Designing a nanobody against a DUF5611 domain-containing protein

A glutamate on a target helix sits in the middle of this site, where the starting nanobody's CDR1 and CDR3 loops meet. The target is a DUF5611 domain-containing protein from Euryarchaeota. All structures and binding outcomes here come from computed models of the complex, and none is measured.

Target sequence: MKVSKAFYPTSCKHILGDSISEYKFKRGFKPETERIKNVLEEVFQVEPQNDGDKLVIQYGAIKELKAWVENKKLFVETRSDLSVKDQDVILDTNKKFRDFLEEATGYTAKERLKMAKKEVSGEEK

Starting nanobody: QLQLVESGGGLVQAGGSMRLSCAASRNIIYYSMGWHRQAPGKQRELVAKIRLQKTNYADSVKGRFTISRDNTKNTVYLQMNSLKVEDTAVYYCAAERKSRGEDYWGQGTQVTVSS

Predicted complex (target, then binder):
């Protein structure tokens, strides 16, 4: 079985396991599990399952999305459903994931990219 | 801000039908949408709701009322059939988004069912 960060139909390198990312919350966006549950429900229109303190959904081309709050940050772990080939499903899934991150964190994808560039270029801890 | 504007209310005879509409000022795709009503001297009560693509109805209206939504038109409807005098009330459209602590209400539309 082949798994990768960005789904590789043909790959010289296999990336086994899941993609885990952490996100900061913008001011006014509380780092609270119940709020994150509401965002998941509203964006994906599904009721999340609980896995301990983690919220779990399946949607479109995402086989599993786990979300949780730790140290006032949002953590998101995803596994792609490699069997999904329908481009409309893939595009919808990607849009919903971006919407989820924006609604949960308060930052747009553009803002998150800018923050990630600052972090790579040597931001202070 | 989300603005909700109800229309379609008025006077109708018992046994008749009426369709209420609720126009939203922007996209409602991520909102739970519902209809509530308030009769004179009573508390406002939920009539029908769409949440997580499921519909819920008050027992008093099941089988007679149907809630629906058209997200492309940012509009929610309440089809009311077999109307009874006790359905007389002001009907309010409501939109809820718990993740943002948002709870929006329309101004209401009067429905009067005469015998």
């Amino acid at each position: 079985m082949k798994v990768s960060k960005a789904f590789y139909p043909t790959s010289c390198k296999h990336i086994l396991g899941d993609s885990i990312s952490e996100y900061k919350f913008k001011r006014g966006f509380k780092p609270e599990t119940e709020r994150i549950k509401n965002v998941l429900e509203e964006v994906f229109q599904v009721e999340p399952q609980n896995d301990g303190d983690k919220l779990v959904i399946q949607y479109g081309a995402i086989k599993e999305l786990k979300a949780w709050v730790e140290n006032k940050k949002l953590f998101v772990e995803t596994r792609s459903d490699l069997s999904v080939k329908d481009q409309d499903v893939i595009l919808d899934t990607n849009k919903k994931f971006r919407d989820f991150l924006e609604e949960a964190t308060g930052y747009t994808a553009k803002e998150r990219l800018k923050m990630a560039k600052k972090e790579v270029s040597g931001e202070e801890k | 801000q989300l603005q909700l504007v109800e229309s379609g209310g008025g006077l109708v005879q018992a046994g008749g039908s009426m369709r209420l509409s609720c126009a939203a000022s922007r996209n409602i795709i991520y909102y739970s949408m519902g209809w509530h009503r308030q009769a004179p001297g009573k508390q406002r009560e939920l009539v029908a709701k769409i949440r997580l693509q499921k519909t819920n109805y008050a027992d008093s209206v099941k089988g007679r009322f149907t809630i629906s939504r058209d997200n492309t038109k940012n509009t929610v409807y309440l089809q009311m059939n077999s109307l009874k005098v006790e359905d007389t009330a002001v009907y309010y459209c409501a939109a809820e988004r718990k993740s943002r602590g948002e709870d929006y209400w329309g101004q209401g539309t009067q429905v009067t069912v005469s015998s």

Numbering runs sequentially along each chain, with no antibody scheme. The central glutamate is the target's Glu42, contacted by the binder's Tyr30 in CDR1 and Arg97, Lys98 and Ser99 in CDR3. CDR2 meets target Glu41, Gln45 and Glu47. Each variant is made from, and compared with, the best design so far, initially the starting nanobody.

1. Is S99R better, worse or a tie? Far worse, by prediction. The binder's Ser99 rests against target Asn38 and Val39 and hydrogen-bonds to Glu42 through both backbone and side chain. With arginine there, the nanobody has no reliable placement on the target. A positive charge might seem to suit this acidic surface, but arginine is probably too large for a position so close to the helix.

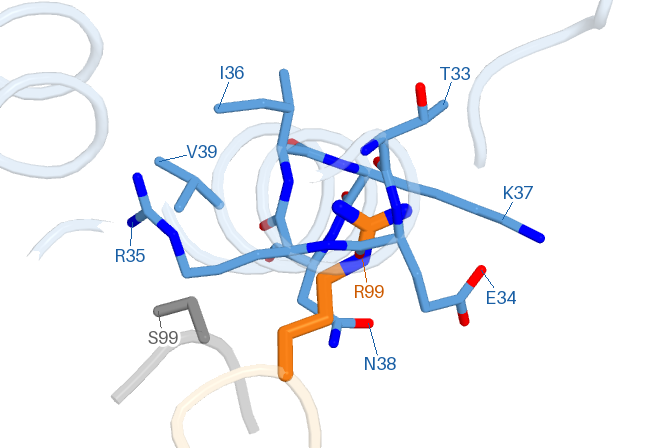
S99R laid onto the earlier pose, with the old side chain gray, the new one orange and target residues, including Arg35, Asn38 and Val39, blue. Dashes in these pictures mark polar contacts in a single prediction; some don't hold up in repeat predictions, and the text doesn't count them.

2. Does Q53T make the nanobody less effective at binding? Yes, it is predicted to be far less effective. Gln53 in CDR2 lies against Gln45 in a target loop, and the threonine variant yields no trustworthy complex. Threonine is shorter and branches near the backbone, so it may fall short of Gln45 or reshape the CDR2 turn.

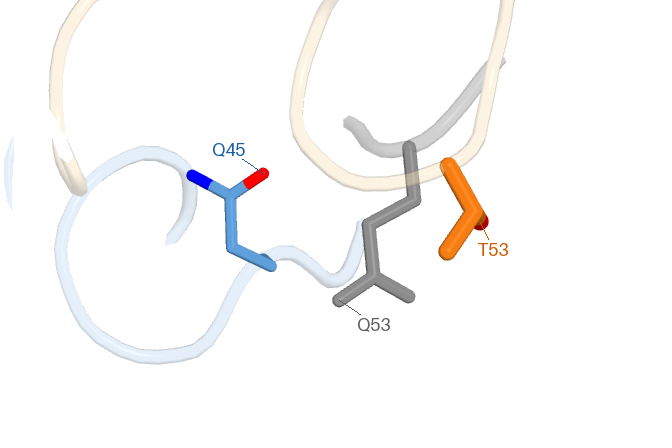
Q53T superimposed on the earlier pose, beside target Gln45.

3. Is there any binding penalty from L52G? Yes, a penalty is predicted. The binder's Leu52 nestles among target Glu41, Gln45 and Glu47, whose side-chain carbons offer some nonpolar surface. With glycine the binding mode becomes uncertain, plausibly because that packing is gone and CDR2 is more flexible.

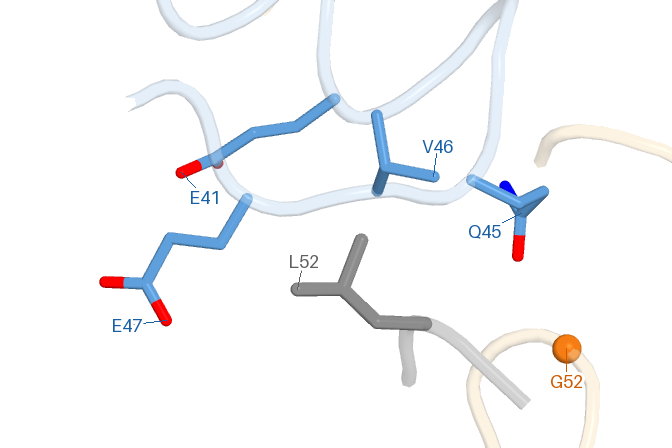
L52G placed on the earlier pose, near target Glu41, Gln45, Val46 and Glu47.

4. Does Y30F/R100Y come out ahead, behind or level? Far behind, in the models. The binder's Tyr30 touches target Glu42, Val43 and Asp99 and hydrogen-bonds to that aspartate, while Arg100 in CDR3 forms a salt bridge with target Glu103. Phenylalanine lacks the hydroxyl, and tyrosine lacks arginine's charge. No dependable complex emerges, and the blame cannot be divided between the mutations.

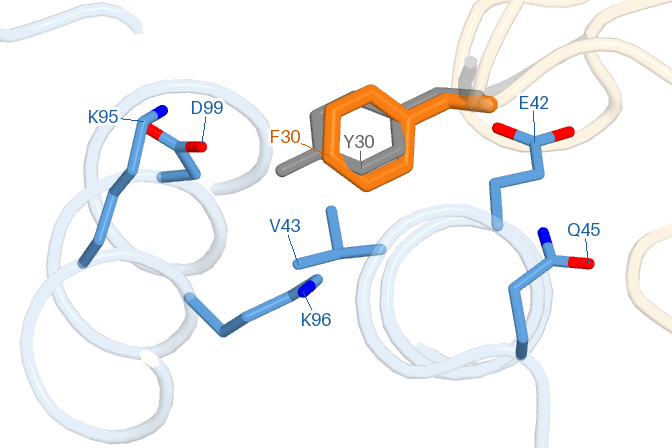
Y30F overlaid on the earlier pose, near target Glu42, Val43 and Asp99.

5. Does R51K/L52Q render the binder less effective? Yes, weaker binding is predicted. In CDR2, Arg51 forms a salt bridge with target Glu41, which Lys51 only grazes. Gln52 keeps leucine's contact with target Gln45 but loses Glu41 and Glu47. Lysine's shorter reach and glutamine's polarity could each contribute, and keeping a positive charge does not preserve the salt bridge here.

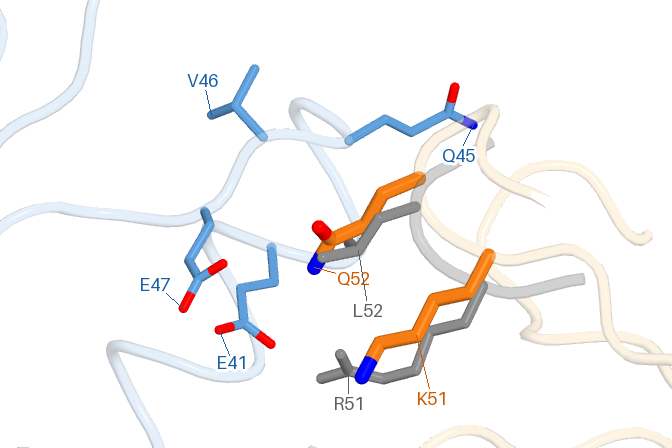
R51K/L52Q with target Glu41, Gln45, Val46 and Glu47.

6. Does Y30H/R97Y cost anything in binding? Yes, the predicted cost is large. The binder's Arg97 lies along target Glu42 and forms salt bridges with it and Glu103, which a neutral tyrosine cannot do. His30 is shorter than the tyrosine that hydrogen-bonds to target Asp99. The variant's position on the target is unresolved, and either mutation could be responsible.

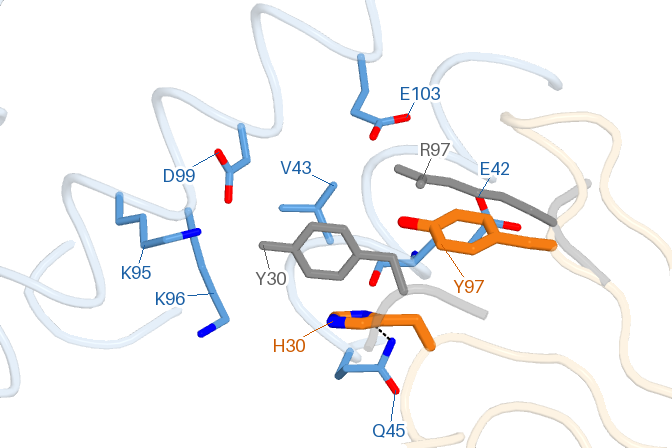
Y30H/R97Y with target Glu42, Val43, Asp99 and Glu103.

7. Is Y30I/K98A a gain, a loss or a tie? About a tie in predicted binding, so the starting nanobody stays. Ile30 keeps only the contact with target Glu42, giving up Val43 and Asp99, while the binder's Ile29 picks up target Gln45. Ala98, like lysine, touches target Asn38 and makes a backbone hydrogen bond to Glu42. Those contacts apparently need no long side chain, though the mutations could be offsetting each other.

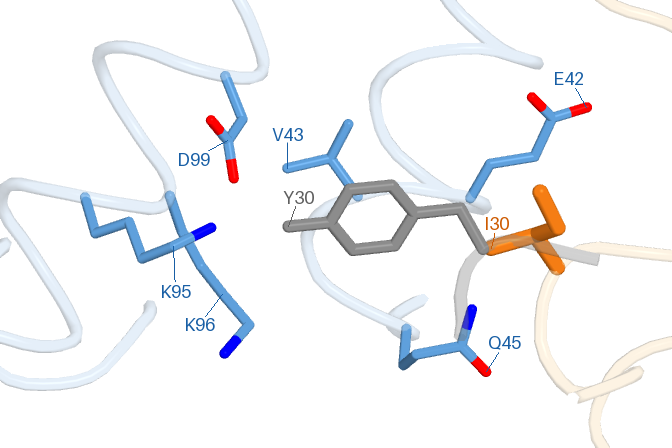
Y30I with target Glu42, Val43, Gln45 and Asp99.

8. Is the nanobody less effective with L52N/S99R? Yes, far less, the models predict. The binder's Leu52, against target Glu41, Gln45 and Glu47, becomes a polar asparagine, and the small Ser99 beside target Asn38 and Val39 again becomes arginine. No convincing pose results. S99R does comparable harm alone, so the asparagine's effect is unknown.

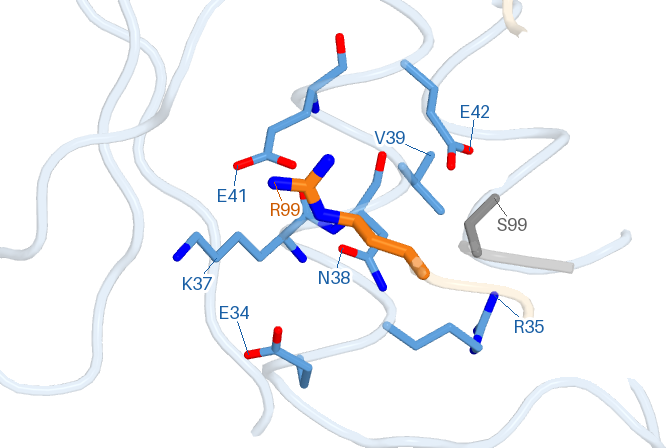
S99R set onto the earlier pose, near target Asn38, Val39 and Glu42.

9. Any binding penalty from S99A? None; the prediction is a bonus, and this becomes the best design so far. The binder's Ala99 still sits against target Asn38 and Val39 and keeps the backbone hydrogen bond to Glu42, losing only serine's side-chain bond. A methyl group may suit the neighbouring valine better, and the hydroxyl's bond may not repay the cost of taking it out of water.

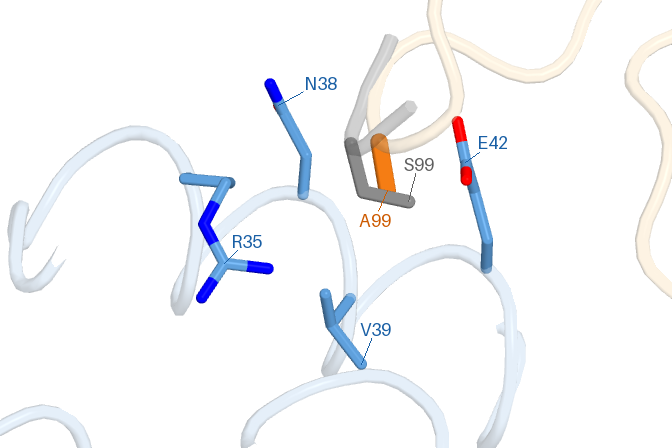
S99A with target Arg35, Asn38, Val39 and Glu42.

10. Does Y30M rate as better, worse or tied? Better, by prediction, and it is carried forward with S99A. In the Ala99 design, the binder's Tyr30 contacts target Glu42, Val43, Lys96 and Asp99. Met30 loses Lys96 and the hydrogen bond to Asp99, keeps the remaining packing and adds target Glu103. Its flexible chain may fit this helical surface more closely than a rigid ring does.

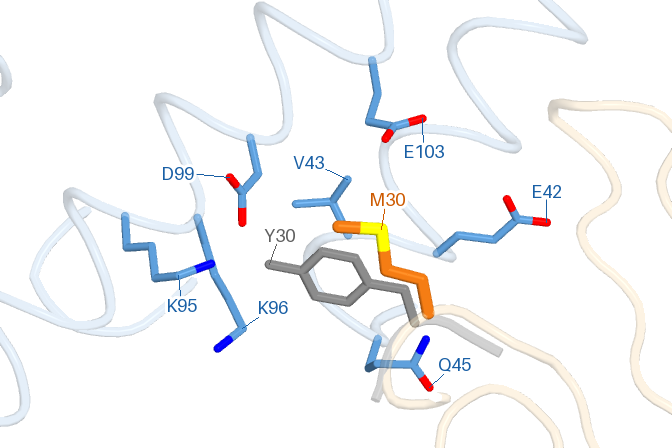
Y30M with target Glu42, Val43, Lys96, Asp99 and Glu103.

11. Does N56D/R97S leave the binder less effective? Yes, predicted binding is far poorer. Ser97 hydrogen-bonds to target Glu42 but loses arginine's packing there and its salt bridges to Glu42 and Glu103. Position 56 in CDR2 has no lasting target contact before or after. The lost bridges are the visible suspect, although both mutations make the binder more negative against an acidic site.

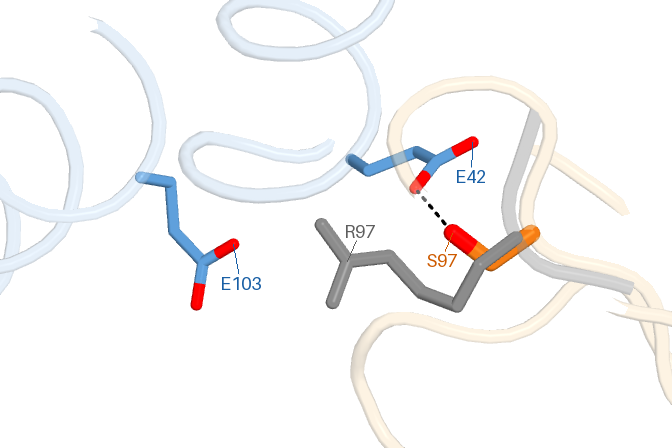
R97S with target Glu42 and Glu103.

12. Does R97G/A99G carry a binding penalty? Yes, a heavy one is predicted, and the complex has no well-defined arrangement. The binder gives up the arginine that bridges target Glu42 and Glu103, along with the methyl group beside target Asn38 and Val39. The added glycines may also loosen CDR3, and these effects cannot be separated.

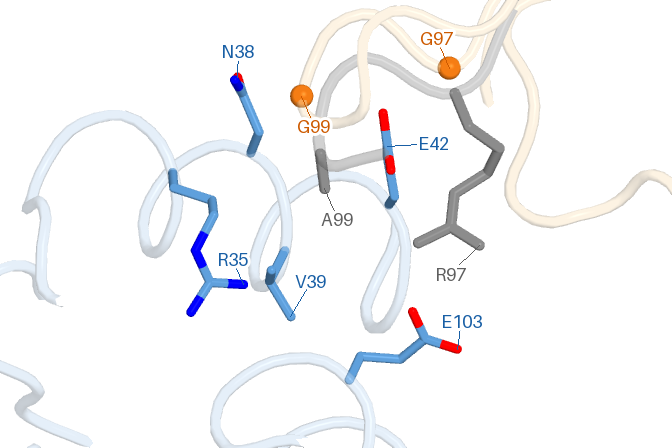
R97G/A99G laid onto the earlier pose, near target Asn38, Val39, Glu42 and Glu103.

13. Where does L52R/R100H fall: better, worse or even? Far worse, as computed, with no reliable bound position. Arginine could in principle pair with target Glu41 or Glu47, but it replaces a leucine that already fits against both. His100 is shorter than arginine and mostly neutral, making it an unlikely salt-bridge partner for target Glu103. Either change may account for the drop.

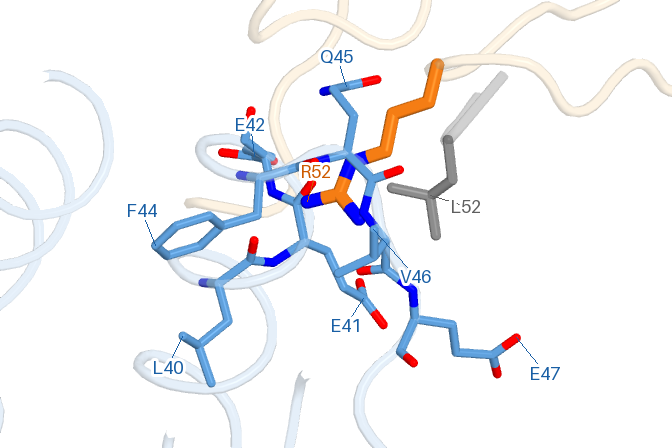
L52R superimposed on the earlier pose, near target Glu41, Gln45 and Glu47.

14. Does A99S make binding less effective? Yes, according to the prediction. Restoring the binder's serine brings back its side-chain hydrogen bond to target Glu42 and retains the contacts with Asn38 and Val39, but the binder's Arg97 stops packing against Glu42. The hydroxyl may disturb how that glutamate meets the arginine. Alanine is thus favored with either tyrosine or methionine at position 30, and it stays.

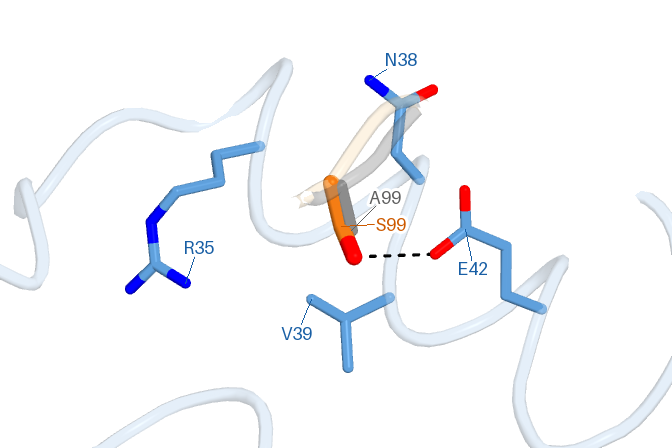
A99S with target Arg35, Asn38, Val39 and Glu42.

15. Is there a price in binding for S32A? Yes, a steep one is predicted. Ser32 in CDR1 makes no consistent contact with the target, yet the alanine variant cannot be placed with confidence. The contacts do not explain this result, though an indirect effect on loop shape is possible.

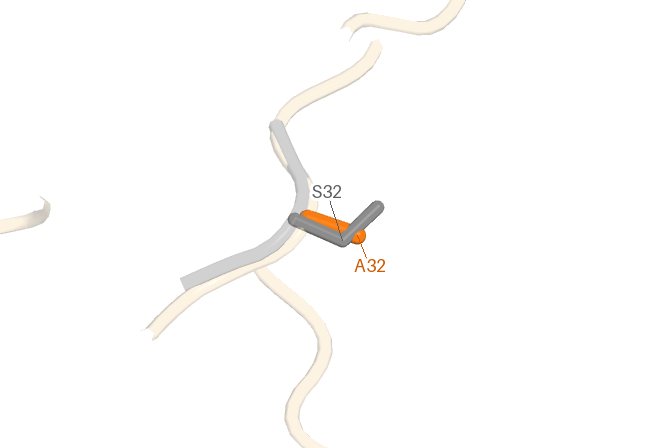
S32A overlaid on the earlier pose, with no target residue close enough to draw.

16. Is K98Q an improvement, a setback or a draw? A large setback, in the models, with no settled pose. The binder's Lys98 touches target Asn38 and bonds to Glu42 through its backbone. Lost charge is an incomplete explanation, because alanine is tolerated here alongside Y30I. Glutamine itself, or the different neighbours at positions 30 and 99, may matter.

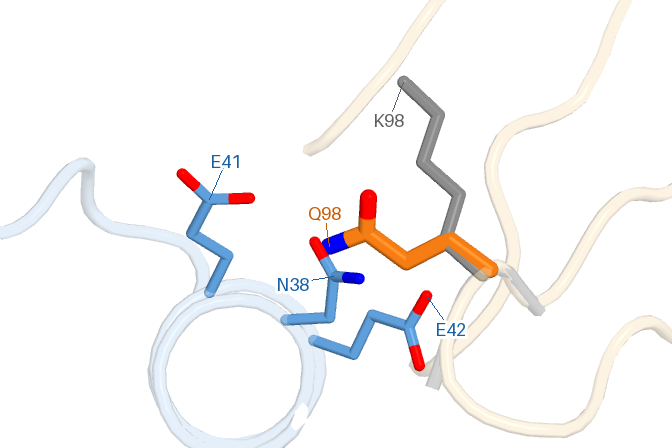
K98Q placed on the earlier pose, near target Asn38, Glu41 and Glu42.

17. Does M30R/S32A render the nanobody less effective? No, it is predicted to be more effective, and both mutations join Ala99 in the best design so far. Arg30 keeps methionine's packing against target Glu42, Val43 and Asp99 and forms salt bridges with Asp99 and Glu103. Ala32 has no steady target contact. Target Gln45 trades a hydrogen bond with the binder's Ile29 for one with Gln53. Since S32A alone fares badly, the gain probably comes from arginine, which combines a long flexible chain with a complementary charge.

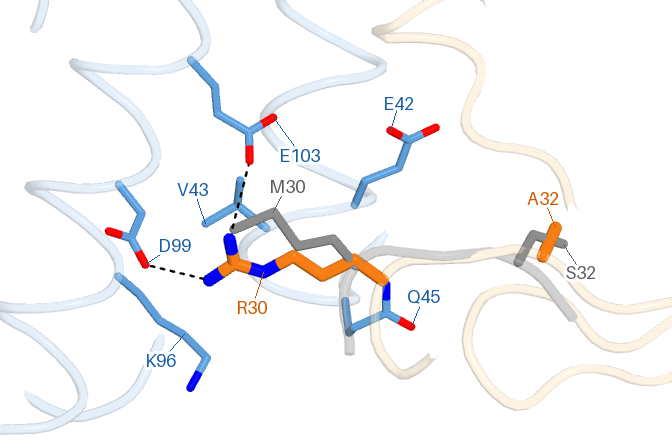
M30R/S32A with target Glu42, Val43, Asp99 and Glu103.

18. Any loss of binding from R97M? Yes, a loss is predicted, so arginine stays. Met97 still lies against target Glu42 but cannot form the salt bridges to Glu42 and Glu103. The binder's Arg30 also loses target Val43, and target Gln45 switches its hydrogen bond from the binder's Gln53 back to Ile29. This single mutation suggests that position 97 needs charge as well as length.

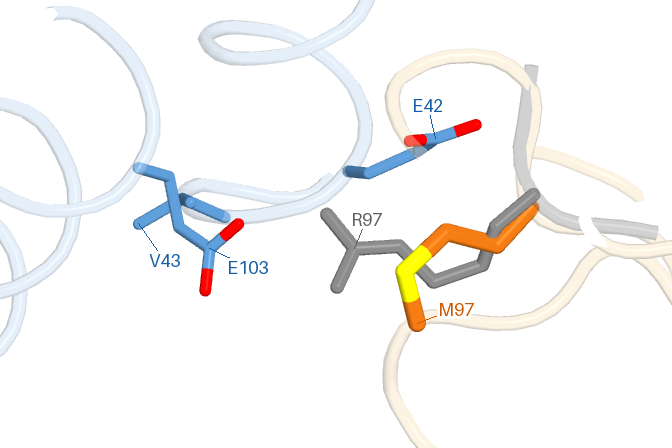
R97M with target Glu42, Val43 and Glu103.

The best design overall is variant 17, which carries Y30R/S32A/S99A relative to the start. It is predicted to bind far better than the starting nanobody, and its interface is modelled with confidence.

Final sequence: QLQLVESGGGLVQAGGSMRLSCAASRNIIRYAMGWHRQAPGKQRELVAKIRLQKTNYADSVKGRFTISRDNTKNTVYLQMNSLKVEDTAVYYCAAERKARGEDYWGQGTQVTVSS

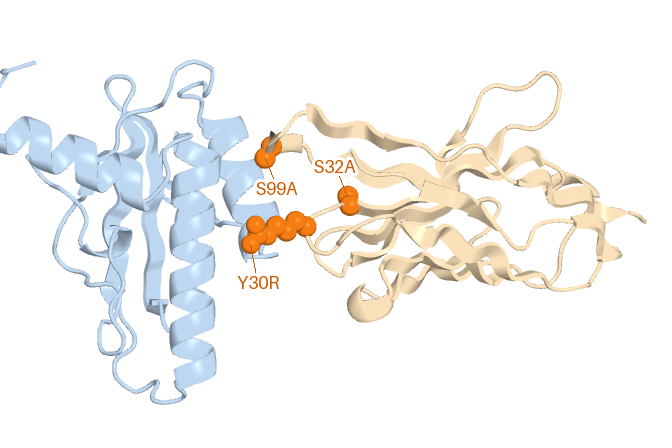
The whole final complex, with the target pale blue, the binder pale orange and the side chains of Y30R/S32A/S99A as orange spheres.

What does this target want from a binder? The predictions favor long, positively charged side chains over its acidic helical patch of Glu42, Asp99 and Glu103, supplied by the binder's Arg30 and Arg97. Binder position 99 favors a small nonpolar residue against target Asn38 and Val39, with alanine ahead of serine and arginine far behind. Binder positions 98 and 99 also hold target Glu42 through backbone hydrogen bonds.

In CDR2, the predictions favor keeping Arg51 paired with target Glu41, the nonpolar Leu52 against Glu41, Gln45 and Glu47, and Gln53 within hydrogen-bonding reach of Gln45. The binder's Lys54 also forms a salt bridge with target Glu47 in the final model, though no variant tests it.

The models argue against bulk at binder position 99, a neutral residue at 97, glycine at 52, threonine at 53 and glutamine at 98. Replacements of the binder's Arg100 fare badly but are only tried alongside other mutations, and Ala32 has no demonstrated benefit of its own. Added positive charge appears to be favored where the side chain has both room to fit and a target carboxylate within reach.